Side-chain changes in a nanobody against an ArsR family regulator

Our target is an ArsR family transcriptional regulator from the Rhizobium/Agrobacterium group.

Target sequence: MKRASTLLTAMSNPRRLQVLSLIARQEIAVGVLAEQIGLSQSALSQHLAKLRRAGSVKTRRDSQHTYYSCRSAAVLTVLSALEAIAWTEQAAAPSRAKAKVAG

Starting nanobody, numbered sequentially along the chain: EVKLVESGGGLVQPGGSLRLSCAASGRSVSDMNMGWYRQTPGKQRDLVAGIFGLDLIEYGDSVKGRFTISRDNTKNTVYLQMNSLKPEDTAVYYCAAQGLELYDPNAKLYWGQGTQVTVSS

Backbone model:
Amino acid sequence: MKRASTLLTAMSNPRRLQVLSLIARQEIAVGVLAEQIGLSQSALSQHLAKLRRAGSVKTRRDSQHTYYSCRSAAVLTVLSALEAIAWTEQAAAPSRAKAKVAG
Amino acid sequence: EVKLVESGGGLVQPGGSLRLSCAASGRSVSDMNMGWYRQTPGKQRDLVAGIFGLDLIEYGDSVKGRFTISRDNTKNTVYLQMNSLKPEDTAVYYCAAQGLELYDPNAKLYWGQGTQVTVSS
């Protein structure tokens, strides 16, 4: 569907995945978010605009700051599935190395 | 540095139950992917159960309906409730943890030392 493709397109960037992973857990001010992912506020703003256009994030403004959060069930489901895939691939290999170190 | 300590293993009769605990330190279990693996001699570790991202729980096919993974954030502990145990469940059970890979692609995978579960008449 076009809606699913729009969402996946918005998520198909390493920086936007980092942003979504952070703001899925808590609401974060733009300045703090930029610092945590290592982008200028200008560069982050461009990424956030793409996420907003896809409907994947929410904003809240107080007198001093703009905050971002994500409560989209679709986004949260995709993020969790990606974590499970990465885990399964990585966990299958390290067990021999861990046992060797423990011996 | 994340440290994981498993407990609760032991000898149990077929049909019995055990609860494994994995106490974590160094980082909150709510901020990591958490899972249980098991291994028999000569075989690869198999996924038993995992909690991924915020709320995705997955089980290995052979344990679905019998095992339940859960976490207690106040005790920083993950549990594996094992019911209707079978001789085939005999293995060393390992707790595993990893920081969210989507946030930090260099997140390390940590393993506990393992706890033995033996299901025998």

Nobody has measured binding here; the structures and outcomes we will discuss are all computed predictions.

We begin with Q98L and E101V, both in CDR3. The binder's Gln98 lies against the target's Trp87 and hydrogen-bonds to Gln90, while its Glu101 touches target Ala86 and bonds through the backbone to Glu83. With this pair, predicted binding gets much better, and the variant becomes our working design. Leu98 rests against both Trp87 and Gln90, and Val101 keeps the old contacts. Elsewhere, binder Tyr103 and Ala107 gain hydrogen bonds to target Gln36 and Gln90. Leucine may suit the tryptophan ring, and valine may relieve repulsion near Glu83, but we cannot divide the credit.

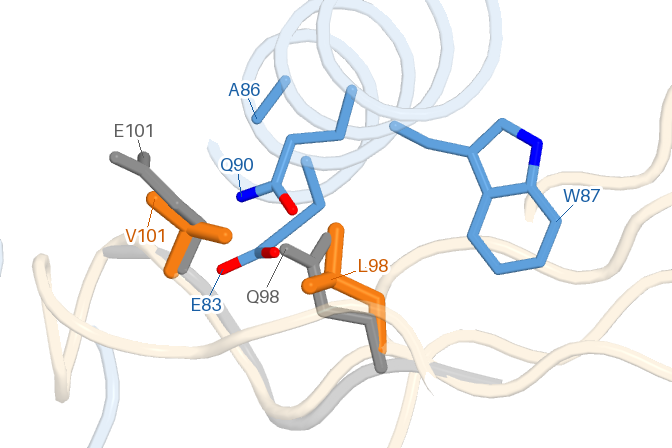
Q98L and E101V beside target Glu83, Ala86, Trp87 and Gln90, with old side chains gray, new ones orange and target residues blue. In every panel, a dashed line is a polar contact in that particular model; the text counts only contacts that most of the models share.

L98D puts an aspartate where that leucine meets target Trp87 and Gln90. The result is a large loss in predicted affinity. The model cannot place this binder with confidence, so we have no new contacts to read, but burying a charge against tryptophan is probably costly.

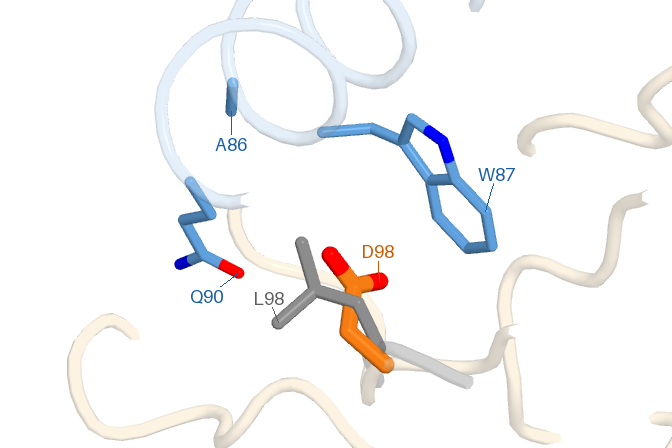
L98D, with target Ala86, Trp87 and Gln90.

L109I alters a CDR3 leucine that touches target Trp87, Gln90 and Ala91. Versus the working design, this variant is predicted to be about as good a binder. Isoleucine reaches the same residues and adds a backbone hydrogen bond to Gln90. Either hydrophobic shape seems to fit, and we keep leucine.

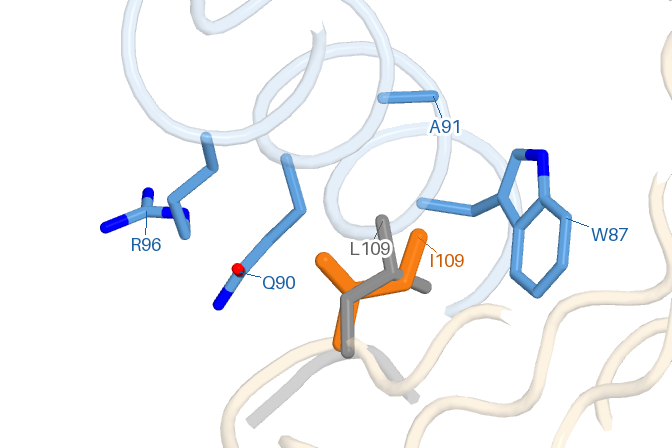
L109I, with target Trp87, Gln90 and Ala91.

Over in CDR1, N33H replaces an asparagine that hydrogen-bonds to target Glu83 and sits against Trp87. In the model, this variant behaves as a badly compromised binder. No reliable arrangement of the complex emerges; perhaps the ring is too bulky to bond where the small amide does.

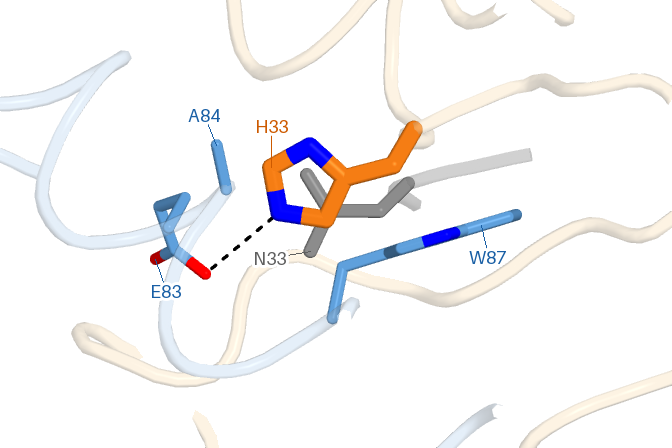
N33H, with target Glu83, Ala84 and Trp87.

L102F enlarges a CDR3 leucine nestled against target Leu79, Leu82 and Glu83. Upon this change, the complex is expected to form less readily. Phenylalanine reaches target Leu17 but leaves Leu79. Nearby, binder Leu100 loses target Arg25, and binder Tyr103 loses its hydrogen bonds, which suggests that the ring pushes the loop out of place.

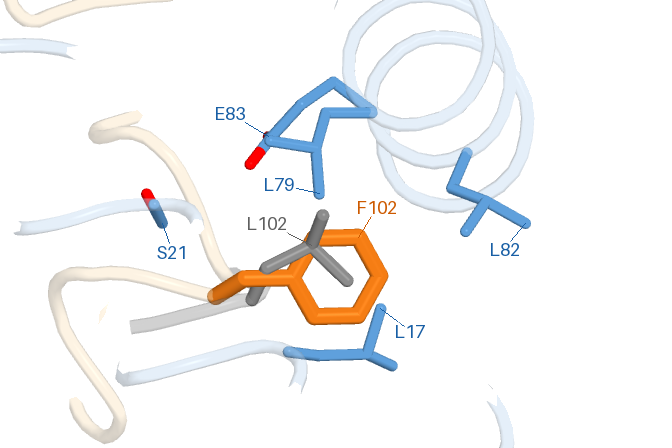
L102F, with target Leu17, Leu79, Leu82 and Glu83.

Next door, Y103V removes a tyrosine that touches target Leu22 and hydrogen-bonds to the backbone of Gln36. Here predicted binding gets better, and we carry the change forward. Valine gives up that bond, keeps a backbone bond to target Gln18, and fits against both Ser21 and Leu22. A compact side chain probably sits more comfortably on this helix.

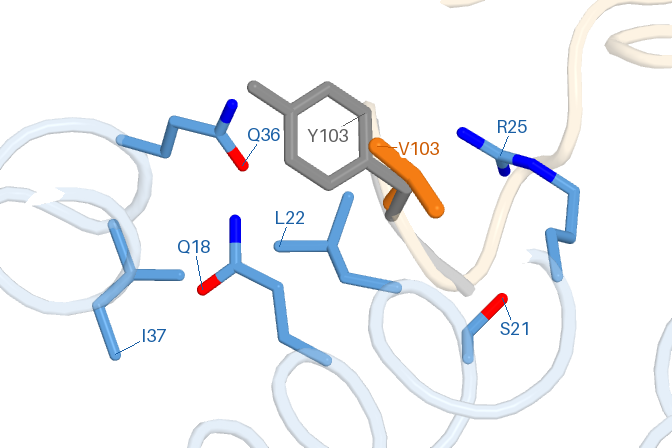
Y103V, with target Gln18, Ser21, Leu22 and Gln36.

In CDR2, L56S shortens a leucine resting on target Ser80. We see essentially no change in computed affinity. Serine only grazes Ser80, so the leucine's contact is apparently worth little. The working design stays as it is.

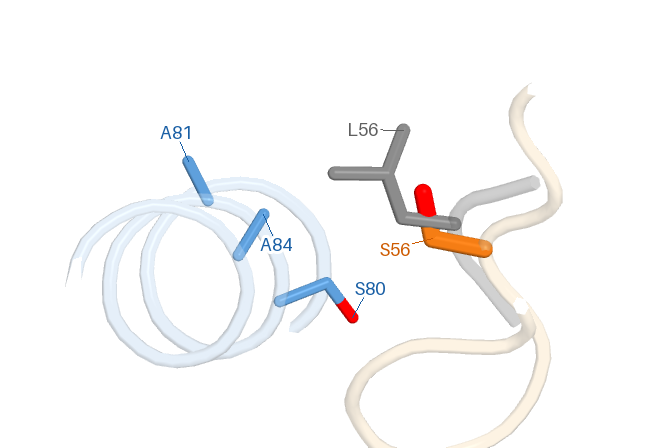
L56S, with target Ser80, Ala81 and Ala84.

F52N takes away the CDR2 ring that covers target Ala84 and Trp87. Against the working design, this is predicted to be a far weaker binder. Asparagine hydrogen-bonds to target Ser80 instead, while binder Leu54 and Ala107 lose their backbone bonds to the target. A new polar contact seems a poor trade for that hydrophobic cover.

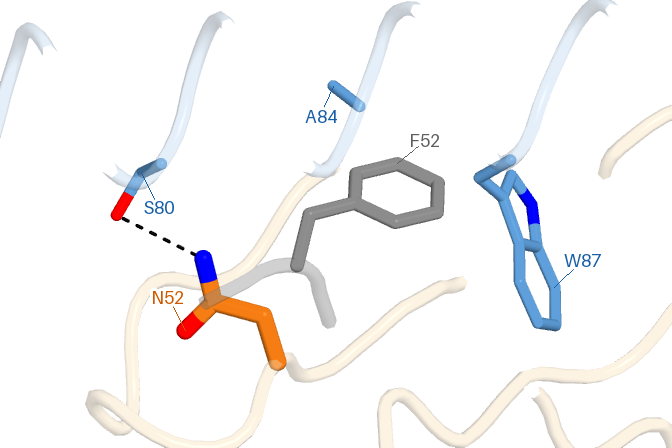
F52N, with target Ser80, Ala84 and Trp87.

A96W puts a large ring at the base of CDR3, where alanine touches target Trp87. The modelled variant behaves as a poorer binder. The new ring still meets Trp87, and binder Leu47 joins it, but binder Asn33 loses contact with Trp87 and binder Tyr37 loses its hydrogen bond there. The likely trouble is crowding.

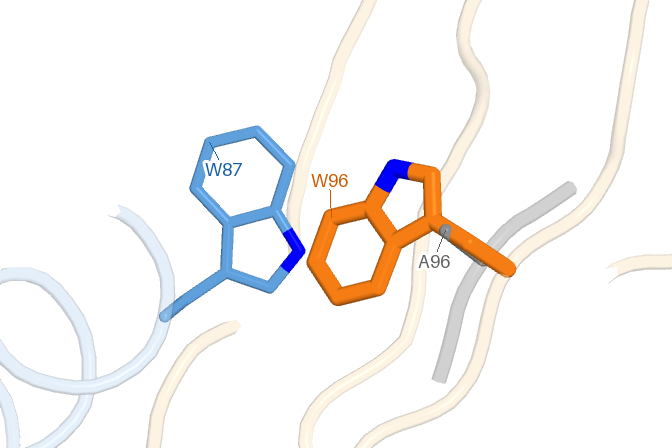
A96W, with target Trp87.

A97V enlarges the neighboring alanine, which only brushes target Trp87. With valine there, the complex is predicted to form much less readily. Valine finds no lasting contact, the binder shifts, and its Asn33 and Ala96 come away from Trp87. Position 97 probably has to be small for its neighbors to sit properly.

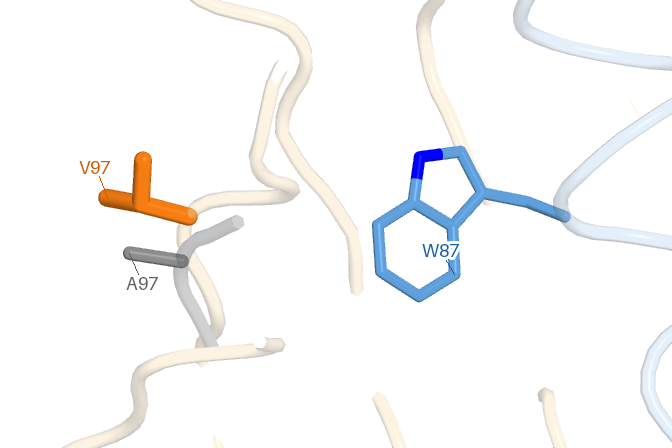
A97V, with target Trp87.

L56H returns us to the leucine on target Ser80. Predicted binding stays about where it was. Histidine also touches Ser80, although binder Leu54 loses its hold on target Leu76 and Ser80. As with serine, the position looks tolerant, and leucine stays.

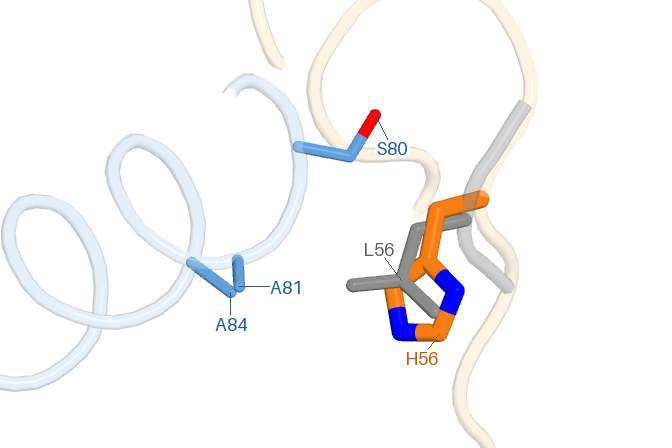
L56H, with target Ser80, Ala81 and Ala84.

F52I swaps the ring over target Ala84 and Trp87 for a branched hydrophobic chain. The prediction is a loss in affinity. Isoleucine retains both contacts and adds Glu83, but binder Leu109 parts from Trp87. It plausibly replaces some of the ring's surface, which would explain a milder loss than with asparagine.

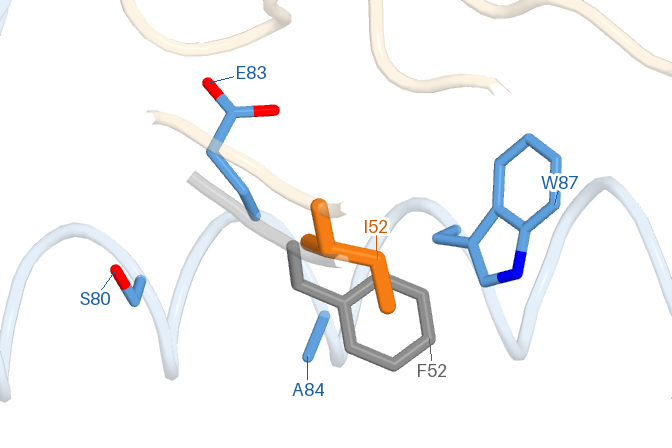
F52I, with target Glu83, Ala84 and Trp87.

D55V replaces a CDR2 aspartate that hardly reaches target Ser80. This variant is predicted to bind more strongly than the working design, and takes its place. Valine makes a backbone hydrogen bond to Ser80 and takes over the contact with target Leu76 from binder Leu54. A nonpolar side chain is probably a better neighbor for Leu76 than a charge.

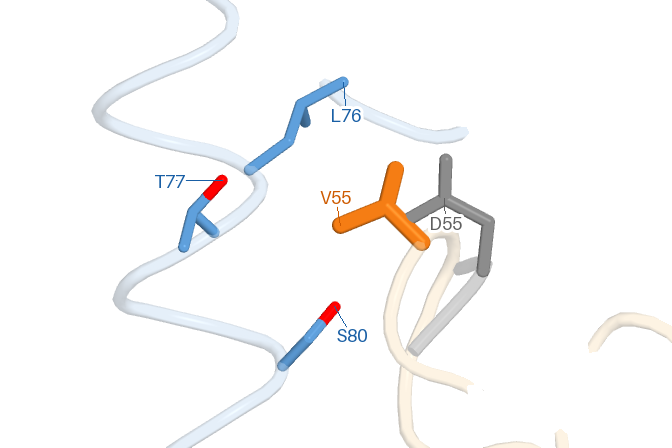
D55V, with target Leu76, Thr77 and Ser80.

G53Y and L54I come together. Binder Gly53 skims target Ser80 and Glu83, while binder Leu54 leans on target Ala24 and Arg25 and bonds through its backbone to Ser80. The variant behaves as a weaker binder in the model. Tyrosine contacts target Arg25, Leu79, Ser80 and Glu83 and hydrogen-bonds to the backbone of Ser21, but isoleucine keeps only the backbone bond. The tyrosine may be displacing its neighbor, though either change could be responsible.

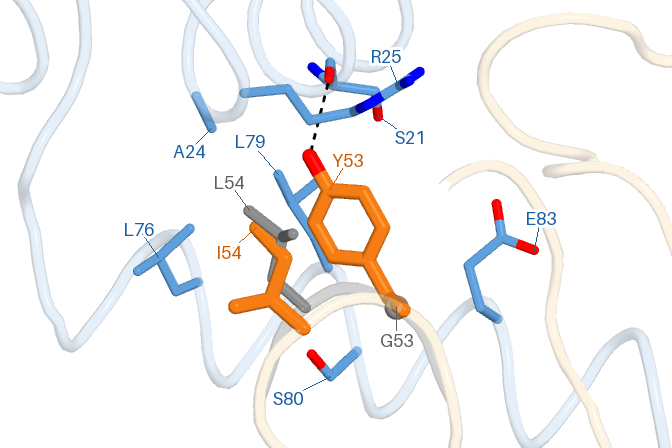
G53Y and L54I, with target Ser21, Ala24, Arg25, Leu79, Ser80 and Glu83.

Now take L54Y with V101N, changing the leucine on target Ala24 and Arg25 and the valine on target Ala86. The complex is expected to form about as readily, so neither is kept. Tyrosine trades Arg25 for target Leu76, Leu79 and a hydrogen bond to the backbone of Ser21, while asparagine preserves the valine's contacts. Both positions may be tolerant, or the effects may cancel.

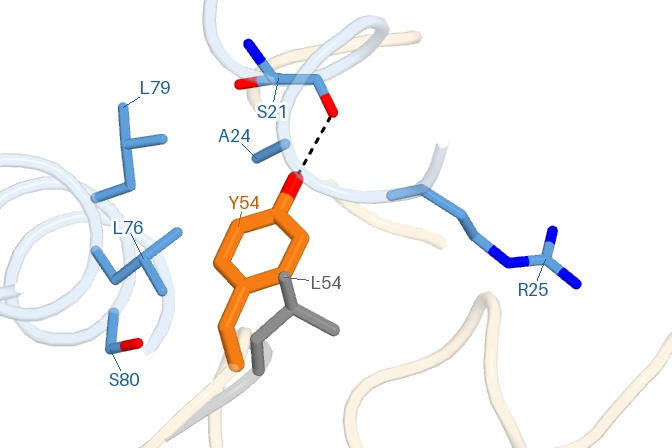
L54Y, with target Ser21, Ala24, Arg25, Leu76 and Leu79.

F52R replaces the ring on target Ala84 and Trp87 with a long, charged chain. Versus the working design, this is the weaker binder by prediction. Arginine keeps the same contacts, and binder Leu109 loses a backbone bond to target Gln90, so the contacts explain little. A flat, rigid ring may simply fit better.

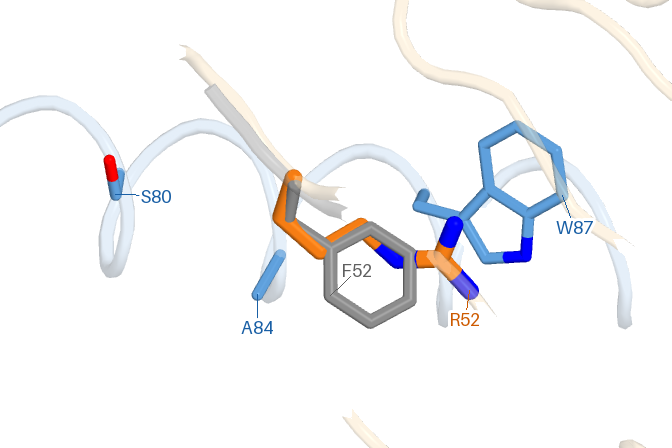
F52R, with target Ser80, Ala84 and Trp87.

The best design overall carries D55V, Q98L, E101V and Y103V. It is predicted to bind far better than the starting nanobody, with a confidently modelled interface.

Its sequence: EVKLVESGGGLVQPGGSLRLSCAASGRSVSDMNMGWYRQTPGKQRDLVAGIFGLVLIEYGDSVKGRFTISRDNTKNTVYLQMNSLKPEDTAVYYCAALGLVLVDPNAKLYWGQGTQVTVSS

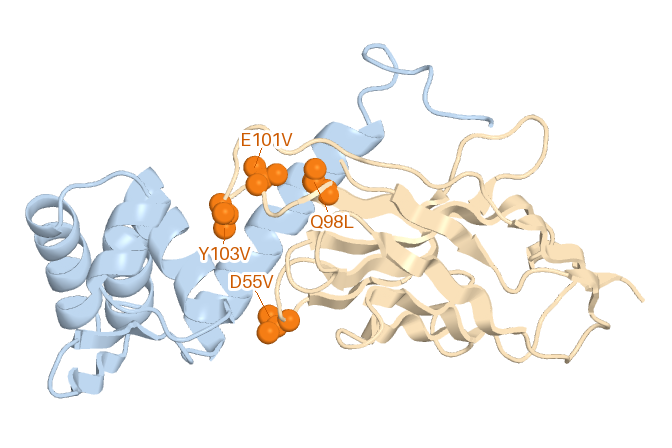
The final complex, with the target pale blue, the binder pale orange and side chains that differ from the start as orange spheres.

So what does this target want? The predictions favor a close, largely hydrophobic fit around its Trp87. On the binder, that means phenylalanine at 52, leucine at 98, leucine or isoleucine at 109, and small alanines at 96 and 97. Binder Asn33 and Tyr37 supply hydrogen bonds to target Glu83 and Trp87.

On the neighboring helical surfaces, they favor modest aliphatic side chains: binder Val55 against target Leu76, binder Leu102 among target Leu17, Leu79 and Leu82, and binder Val103 against target Ser21 and Leu22. Binder position 56 is forgiving. The predictions argue against aspartate at 55 or 98, against losing the ring at 52, and against extra bulk at 33, 96, 97 or 102, even where the larger side chain picks up a new contact.